# Mutations in a nanobody designed against a DUF4376 protein

The target is a DUF4376 domain-containing protein from Gammaproteobacteria.

Target sequence: MTPEMLEAAREARRQGIEAWRTEQEAKPFTFEWNGRIWNAGPDSLGRLSPVVMLAKSVTAQTHMAWSDADNQQVKLSMPELEELAAAMVQAQVDRNDEIYRRQRELKEELNSLKDLNSVRNFIVE

Starting nanobody, numbered sequentially like the target: QVQLQESGGGLVQAGGSLRLSCAVSGITSDIEQTYWYRQAPGKQRELVAIIFANGVTLYADSAKGRFTISRDNTKNTVYLQMDNLKPEDTAVYYCNAWTSSGSYWGQGTQVTVSS

This is the structural model for those sequences.
């Protein structure tokens, strides 16, 4: 075992941690709002944000159907959709903060390993 | 497999009209929303209009009064009627459909408006 082999193994695991973070940030998840469970994640934000952006000119009496995480259509007014969107954004921010803290923990744990086998067997999760 | 196919693009003089179609095939779940986007060269993709399954429509400011989104459920097709076209409407137009099971995109249709 050489210092060069050990550092190459660390770099491979560091790249694995970066790939893990990218995967985690892209994953769908769920959150609770107004007594229901809703889908969240980048795809869900991409679906809801355009609706909120364009619907600012419609009246409060206009209702739009939105599916919850159990695939039940819920009639929501424009103000309710805005509240759902704000809650979904907050849920994503909170989740991304958790992922960031875990990434830091993984990097610290990896850096504490001093032998090649430990580094090669390091599990990113 | 769900497939979306846009059509109806082409070259038109300013002030003219085009009707874009977004035909959906292979679908097993109800379409809940359909979006039209456009993307001009060097620019970010821009939302144009949305139609919901219940018929509610929403329009970007750039489209209001000139563009009309509609749906023919017997053909599983969503349309974008574009009137009084301007050179700044030149872009690739994409449709995007959402169901409970996922999001689907077409390949786009080119609209070119000459002065």
């Amino acid at each position: 075992m050489t210092p060069e082999m050990l550092e190459a193994a660390r770099e491979a695991r560091r790249q694995g941690i970066e790939a893990w973070r990218t995967e985690q940030e892209a994953k769908p998840f769920t959150f609770e709002w107004n007594g229901r469970i809703w889908n969240a994640g980048p795809d869900s934000l991409g679906r809801l944000s355009p609706v909120v952006m364009l619907a600012k000119s419609v009246t409060a009496q206009t209702h739009m159907a939105w599916s919850d995480a159990d695939n039940q259509q819920v009639k929501l007014s424009m103000p309710e959709l805005e509240e759902l969107a704000a809650a979904m954004v907050q849920a994503q921010v909170d989740r991304n903060d958790e992922i960031y803290r875990r990434q830091r923990e993984l990097k610290e744990e990896l850096n504490s390993l001093k032998d090649l086998n430990s580094v090669r067997n390091f599990i990113v999760e | 497999q769900v497939q979306l196919q846009e059509s109806g693009g082409g070259l038109v003089q300013a002030g003219g009209s085009l009707r874009l179609s977004c035909a959906v095939s292979g679908i097993t779940s109800d379409i809940e929303q359909t979006y039209w986007y456009r993307q001009a060269p060097g620019k970010q993709r821009e939302l144009v209009a949305i139609i919901f399954a219940n018929g509610v429509t929403l329009y970007a400011d750039s489209a209001k009064g000139r563009f009309t989104i509609s749906r023919d459920n017997t053909k599983n097709t969503v349309y974008l009627q574009m009137d009084n076209l301007k050179p700044e409407d030149t872009a690739v137009y994409y449709c995007n459909a959402w169901t409970s099971s996922g999001s689907y995109w077409g390949q786009g249709t080119q609209v070119t408006v000459s002065s």

All structures and binding outcomes here are computed, not measured.

## W98Y, S100W and G102S

In the binder's CDR3, W98 rests against target D43 and R47, S100 grazes target N71, and G102 makes no lasting contact. Mutating all three likely makes a tighter binder than the parent sequence, meaning the best design so far, here the starting nanobody.

Y98 stays against R47, while W100 covers target A69 and N71 and hydrogen-bonds through its backbone to target N39. S102 remains unengaged. The added surface at W100 may explain the gain, although no mutation is isolated. This candidate becomes the parent sequence.

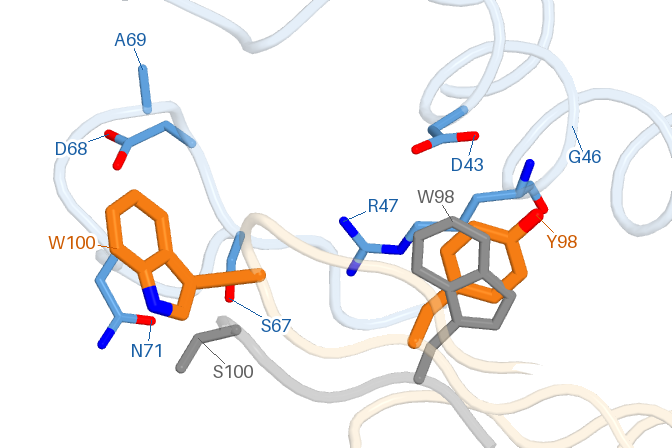
S100W and W98Y near target D43, R47, A69 and N71, with old side chains gray, new ones orange and target residues blue. The close-ups each come from a single predicted structure, whose polar contacts are dashed; the discussion ignores those that don't recur across predictions.

## I50W and L58P

In CDR2, I50 touches target P50, V51 and L54, and L58 touches target V51, L54 and V58. Together, the mutations are predicted to worsen binding greatly, and the parent sequence stays.

No reliable binding pose emerges. Tryptophan may crowd this hydrophobic helix face, or proline may distort the binder's strand.

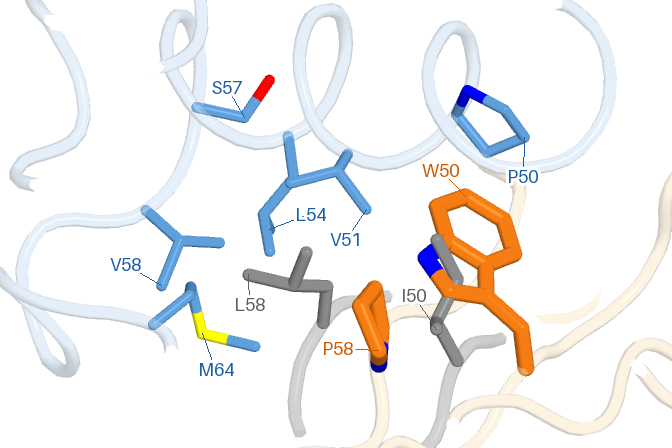
I50W and L58P beside target P50, V51, L54 and V58.

## Y98R

The binder's Y98 lies against target R47. In silico, Y98R should lower affinity, so it is not kept.

R98 touches target G46 and R47 and hydrogen-bonds to the backbone of target D43. Binder T99 gains a backbone bond to R47, but binder Q33 loses its bond to that residue. A positive charge probably suits the neighboring arginine less well than an aromatic ring does.

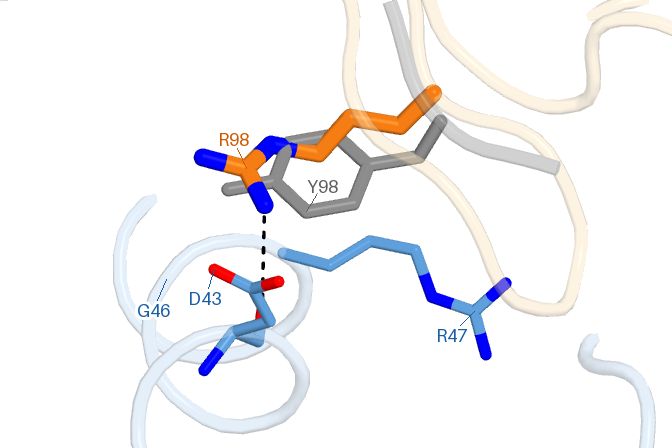
Y98R with target D43, G46 and R47.

## Y35N, F52A and S103Y

Binder Y35 in CDR1 contacts target R47 and P50 and hydrogen-bonds to the R47 backbone. F52 in CDR2 meets target V51, M64 and W66, and S103 in CDR3 bonds to target D43. Predicted affinity declines from the parent sequence, which is retained.

N35 disengages and A52 keeps only M64, while Y103 preserves the D43 bond. Binder Q33 leaves W66. New bonds from binder Q33 and N54 to the target backbone apparently cannot offset the lost contact surface.

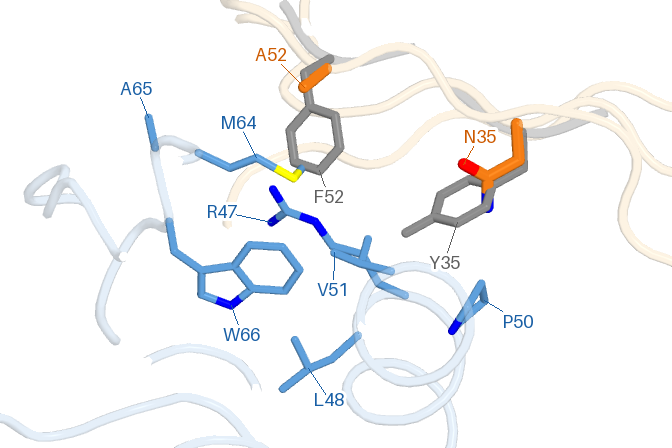
F52A and Y35N near target R47, P50, V51, M64 and W66.

## L58K, Y98A and W100S

Binder L58 sits against target V51, L54 and V58, Y98 against target R47, and W100 against target A69 and N71. The computed effect on binding is strongly unfavorable, and the candidate is dropped.

The complex cannot be modelled with confidence. Removing aromatic rings and placing a charge on a hydrophobic patch could each contribute.

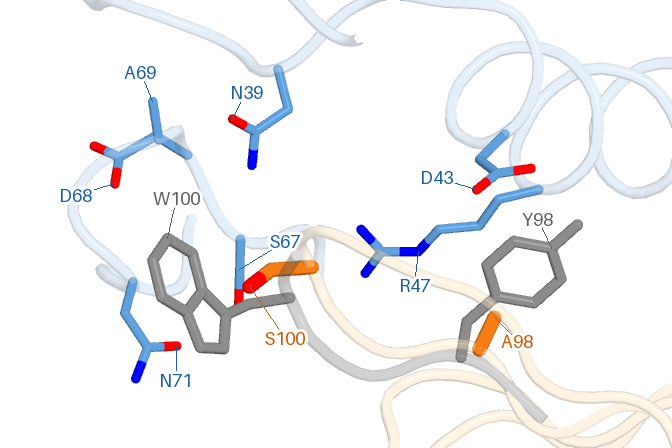
W100S and Y98A, overlaid on the parent pose, near target N39, R47, A69 and N71.

## A53S and S101D

A53 in CDR2 has no persistent target contact, and S101 in CDR3 only brushes target N39. The pair likely makes the binder tighter than the parent sequence, and both mutations are carried forward.

S53 lightly touches target A65 and Q73, and D101 still just reaches N39. Such faint contacts do not explain the gain.

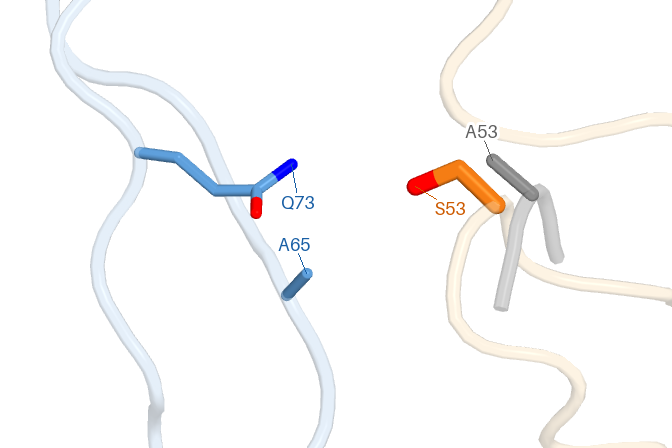
A53S beside target A65 and Q73.

## Q33Y, T99W and W100Y

Q33 in CDR1 hydrogen-bonds to target R47 and the A65 backbone and leans on target W66. Binder T99 skims R47, while W100 engages target N39, A69 and N71. Together, these mutations are expected to worsen binding sharply, and none is kept.

No dependable pose is found. Larger rings at positions 33 and 99 may disturb the arrangement around R47, but the cause cannot be singled out.

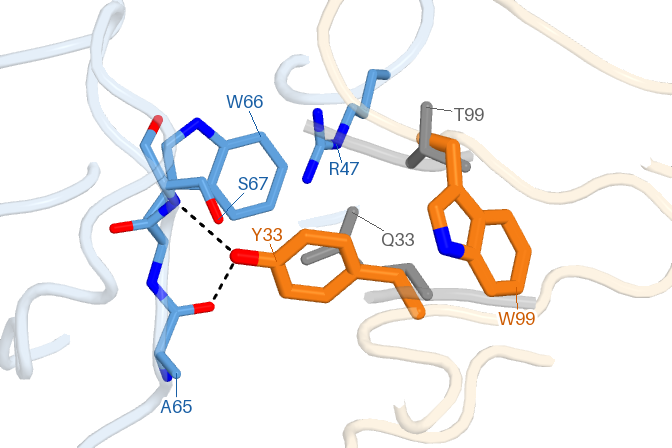
Q33Y and T99W near target R47, A65, W66 and S67.

## Y98Q

This mutation replaces the binder ring that rests on target R47. In silico, Y98Q should lower affinity substantially, leaving the parent sequence in place.

Q98 still touches R47, but binder E32 and Q33 lose their bonds to the backbones of target S67 and A65, respectively. Since neutral glutamine and charged arginine both fall short, the ring itself probably matters, perhaps by steadying R47 and the nearby CDR1 contacts.

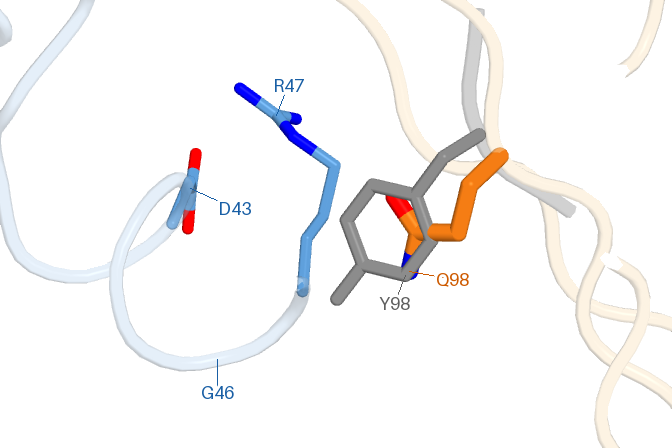
Y98Q with target D43, G46 and R47.

## Y59L

Y59 in CDR2 makes only glancing contact with target L54. Predicted affinity shows no real departure from the parent sequence, and Y59L is not adopted.

L59 is equally peripheral, which probably explains the tolerance. A new backbone bond from binder T99 to target R47 brings no evident benefit.

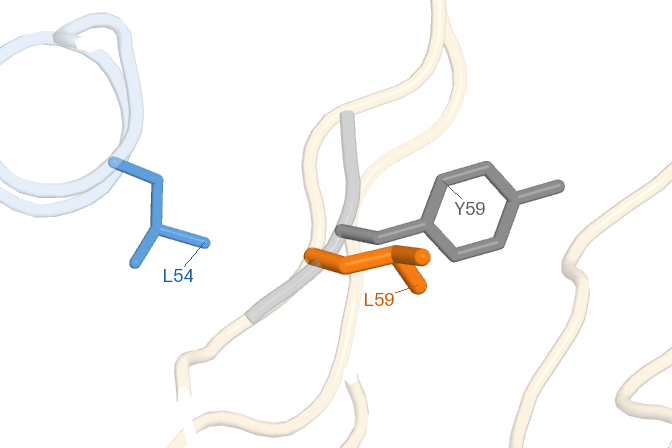
Y59L next to target L54.

## Q33Y, F52N and W100S

Binder Q33 links target R47, A65 and W66, F52 covers target V51, M64 and W66, and W100 covers target A69 and N71. The modelled effect on binding is highly unfavorable, so the parent sequence stands.

Y33 spreads over V51, M64 and W66 and keeps the A65 bond, but loses the bond to R47. N52 touches only M64, S100 has just faint contacts, and binder E32 loses its bond to the target S67 backbone. Any of the mutations could be responsible.

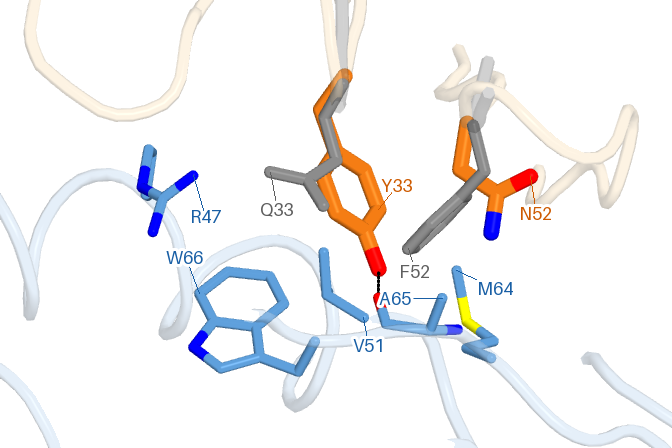
Q33Y and F52N among target R47, V51, M64, A65 and W66.

## F52N

Here the only change is to the binder ring lying against target V51, M64 and W66. F52N likely makes a much tighter binder, and this candidate becomes the parent sequence.

N52 retains M64 and adds a hydrogen bond to the target A65 backbone, while binder E32 gains contact with W66. A small amide seems to suit the exposed backbone of this strand better than a ring that cannot hydrogen-bond to it. The preceding candidate's loss therefore probably arises from Q33Y, W100S or the combination.

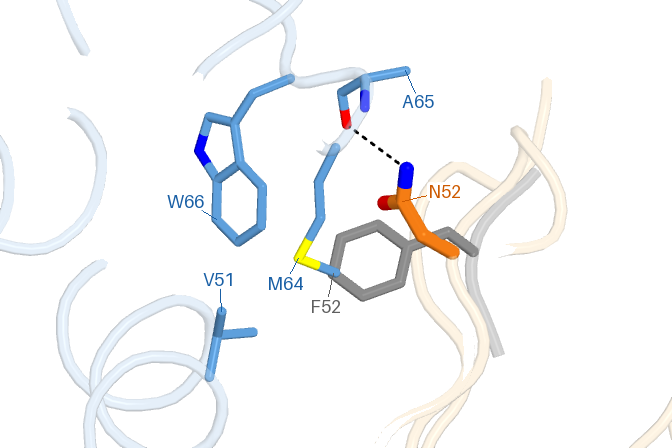
F52N with target V51, M64, A65 and W66.

## E32N and W100L

E32 in CDR1 forms a salt bridge with target R47, hydrogen-bonds to target S67 and Q73, and touches target W66. Binder W100 covers target A69 and N71, its backbone bonding to target N39 and R47. The two mutations are predicted to worsen binding and are discarded.

N32 only grazes R47 and S67, and L100 keeps just N71. Binder Q33 and S103 also lose bonds to target A65 and D43, respectively. Lost charge and lost surface may both matter.

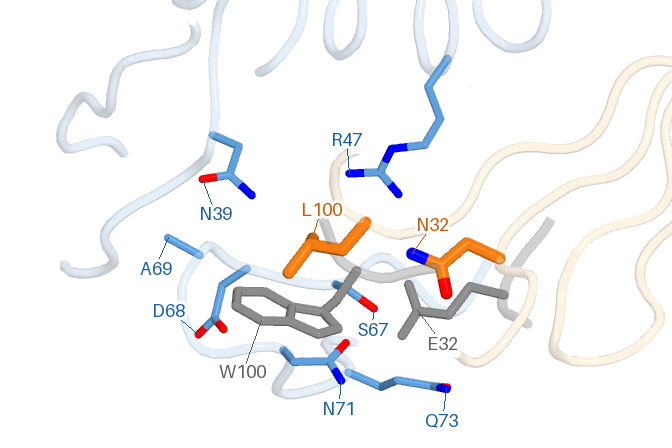
W100L and E32N near target N39, R47, S67, A69, N71 and Q73.

## V56T and Y59F

In CDR2, V56 contacts target T62 and M64, and Y59 brushes target L54 and S57. In silico, the pair should not appreciably alter affinity, so the parent sequence is unchanged.

T56 keeps M64 and trades the T62 contact for a bond to the target H63 backbone, plausibly an even exchange. F59 stays at the margin.

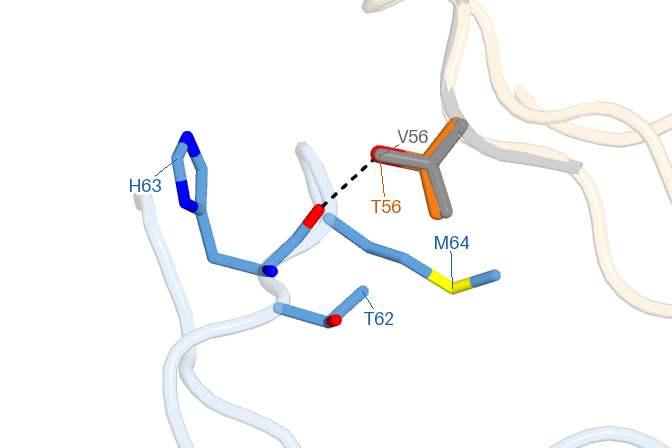
V56T beside target T62, H63 and M64.

## L58R

Binder L58 nestles against target V51, L54 and V58. With L58R, predicted affinity declines steeply from the parent sequence, which is kept.

No trustworthy pose results, as with the candidates carrying proline or lysine here. This mutation stands alone, and suggests that the hydrophobic patch needs a nonpolar partner that also preserves the binder's strand.

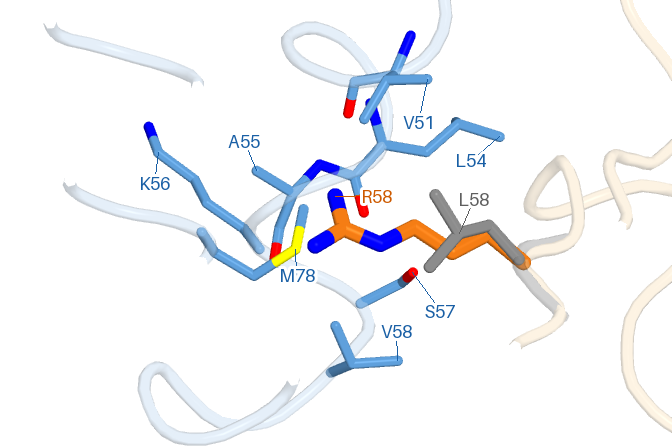
L58R, overlaid on the parent pose, near target V51, L54, A55 and V58.

## Y35M and W100D

Binder Y35 touches target R47 and P50 and bonds to the R47 backbone, while W100 engages target N39, R47, A69 and N71. The computed effect on binding is unfavorable, and neither mutation is retained.

M35 keeps P50 but lacks the hydroxyl for the backbone bond, and D100 disengages. Binder E32 also loses contacts with target W66 and S67, suggesting that one or both rings help position CDR1.

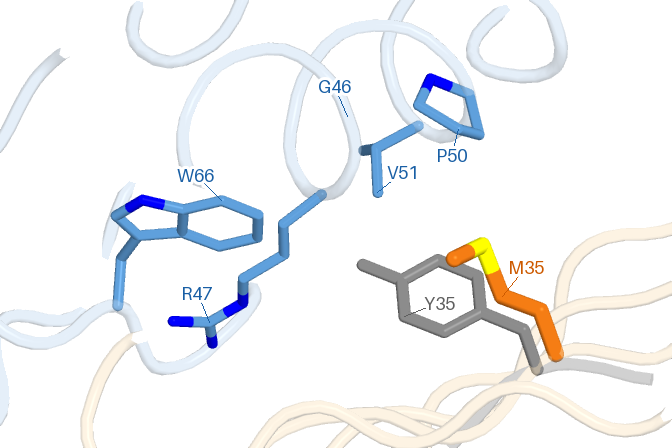
Y35M near target G46, R47, P50, V51 and W66.

## E32Y

Binder E32 pairs with target R47 and also engages target W66, S67 and Q73. E32Y likely makes a looser binder than the parent sequence and is set aside.

Y32 bonds to target N71 and rests on Q73, but the salt bridge disappears, as does the bond from binder Q33 to target A65. Asparagine also loses the bridge, so the negative charge appears important.

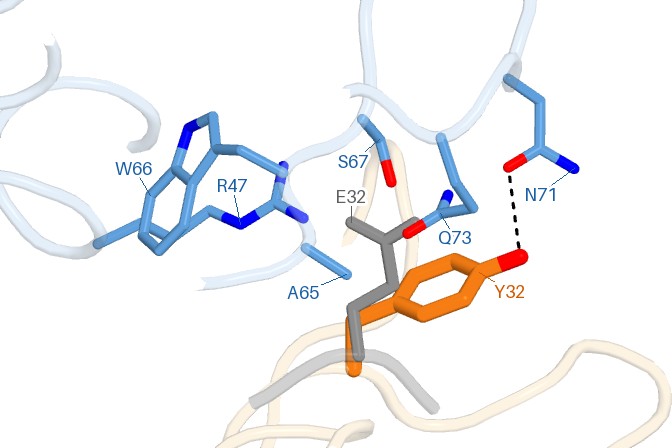
E32Y with target R47, W66, S67, N71 and Q73.

## V56L, T99P and S103F

Binder V56 touches target T62 and M64, T99 skims target R47, and S103 bonds to target D43. This combination is expected to worsen binding markedly and goes no further.

L56 preserves its contacts, but P99 merely brushes target G46, F103 disengages, and binder W100 loses its backbone bond to target N39. The damage probably lies in CDR3, where proline may reshape the loop and phenylalanine cannot hydrogen-bond to D43.

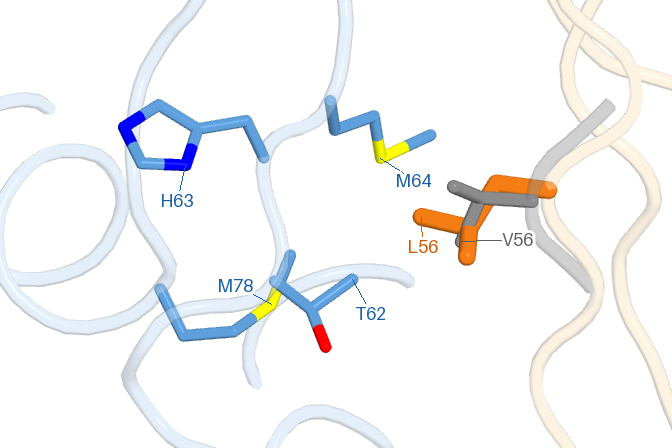
V56L beside target T62, H63, M64 and M78.

## N52L, N54S and T99K

In CDR2, N52 and N54 bond to the backbones of target A65 and H63, respectively, while binder T99 lightly touches target R47. In silico, these mutations should lower affinity considerably, so the parent sequence remains.

Both bonds vanish: L52 only grazes target V51 and M64, and S54 and K99 lack stable contacts. Binder E32 also loses contacts with target W66 and S67. Although binder D101 now bonds to target N39, this seemingly cannot replace the hold on the strand.

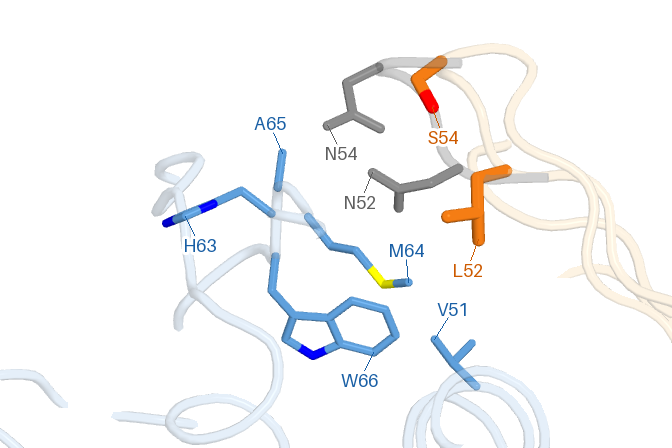
N52L and N54S near target V51, H63, M64, A65 and W66.

## Q33F and Y98W

Binder Q33 bonds to target R47 and A65 and touches target W66, and Y98 rests on target D43 and R47. Predicted affinity falls far below that of the parent sequence, which is retained.

W98 keeps the same partners. F33 lies across target V51, M64 and W66 but forms no hydrogen bonds, and binder N52 and E32 lose theirs to target A65 and Q73, respectively. Q33F is the likelier cause, although it is not isolated.

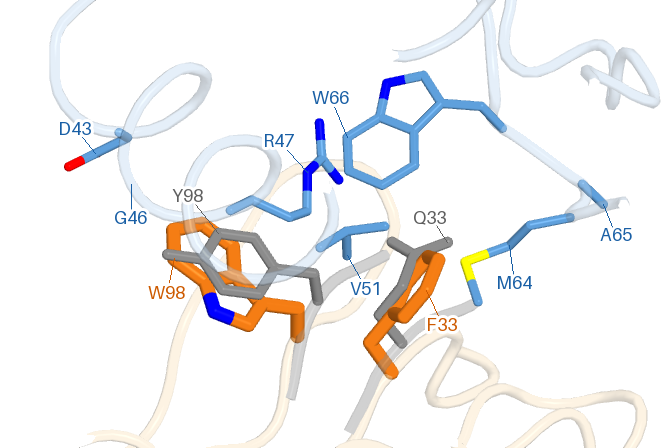
Q33F and Y98W near target D43, R47, V51, M64 and W66.

## What the target wants from a binder

The best design overall carries F52N, A53S, W98Y, S100W, S101D and G102S. It has a confidently modelled interface and is predicted to bind far better than the starting nanobody.

Final sequence: QVQLQESGGGLVQAGGSLRLSCAVSGITSDIEQTYWYRQAPGKQRELVAIINSNGVTLYADSAKGRFTISRDNTKNTVYLQMDNLKPEDTAVYYCNAYTWDSSYWGQGTQVTVSS

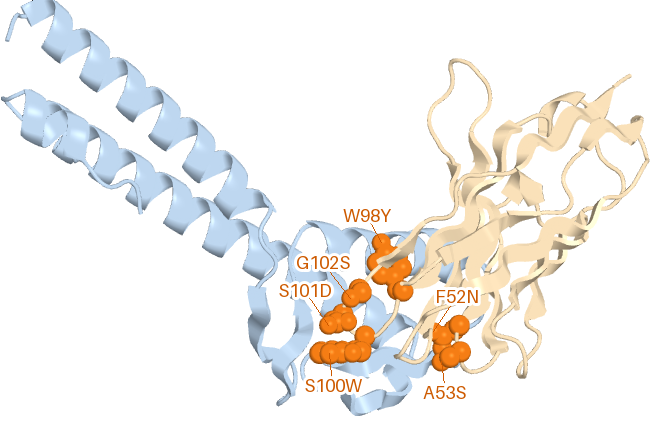
The whole final complex, with the target pale blue, the binder pale orange and side chains that differ from the start as orange spheres.

Around target R47, the predictions favor an acid at binder position 32, a hydrogen-bonding glutamine at 33, and tyrosines at 35 and 98. Along the target strand from H63 to A65, they favor small amides that bond to the backbone, as binder N52 and N54 do. The hydrophobic face formed by target P50, V51, L54 and V58 appears to want aliphatic partners, supplied by binder framework L47 and by I50 and L58. In CDR3, the favored design has W100 over target A69 and N71 and a hydroxyl at 103 for target D43.

Binder position 59 appears tolerant, and 56 accepts threonine. The predictions argue against positive charge at 58, and against losing the acid at 32, the ring at 98 or the amide at 52. On the weaker evidence of combined mutations, they also disfavor aromatics at 33, smaller residues at 35 and 100, and proline at 58 or 99.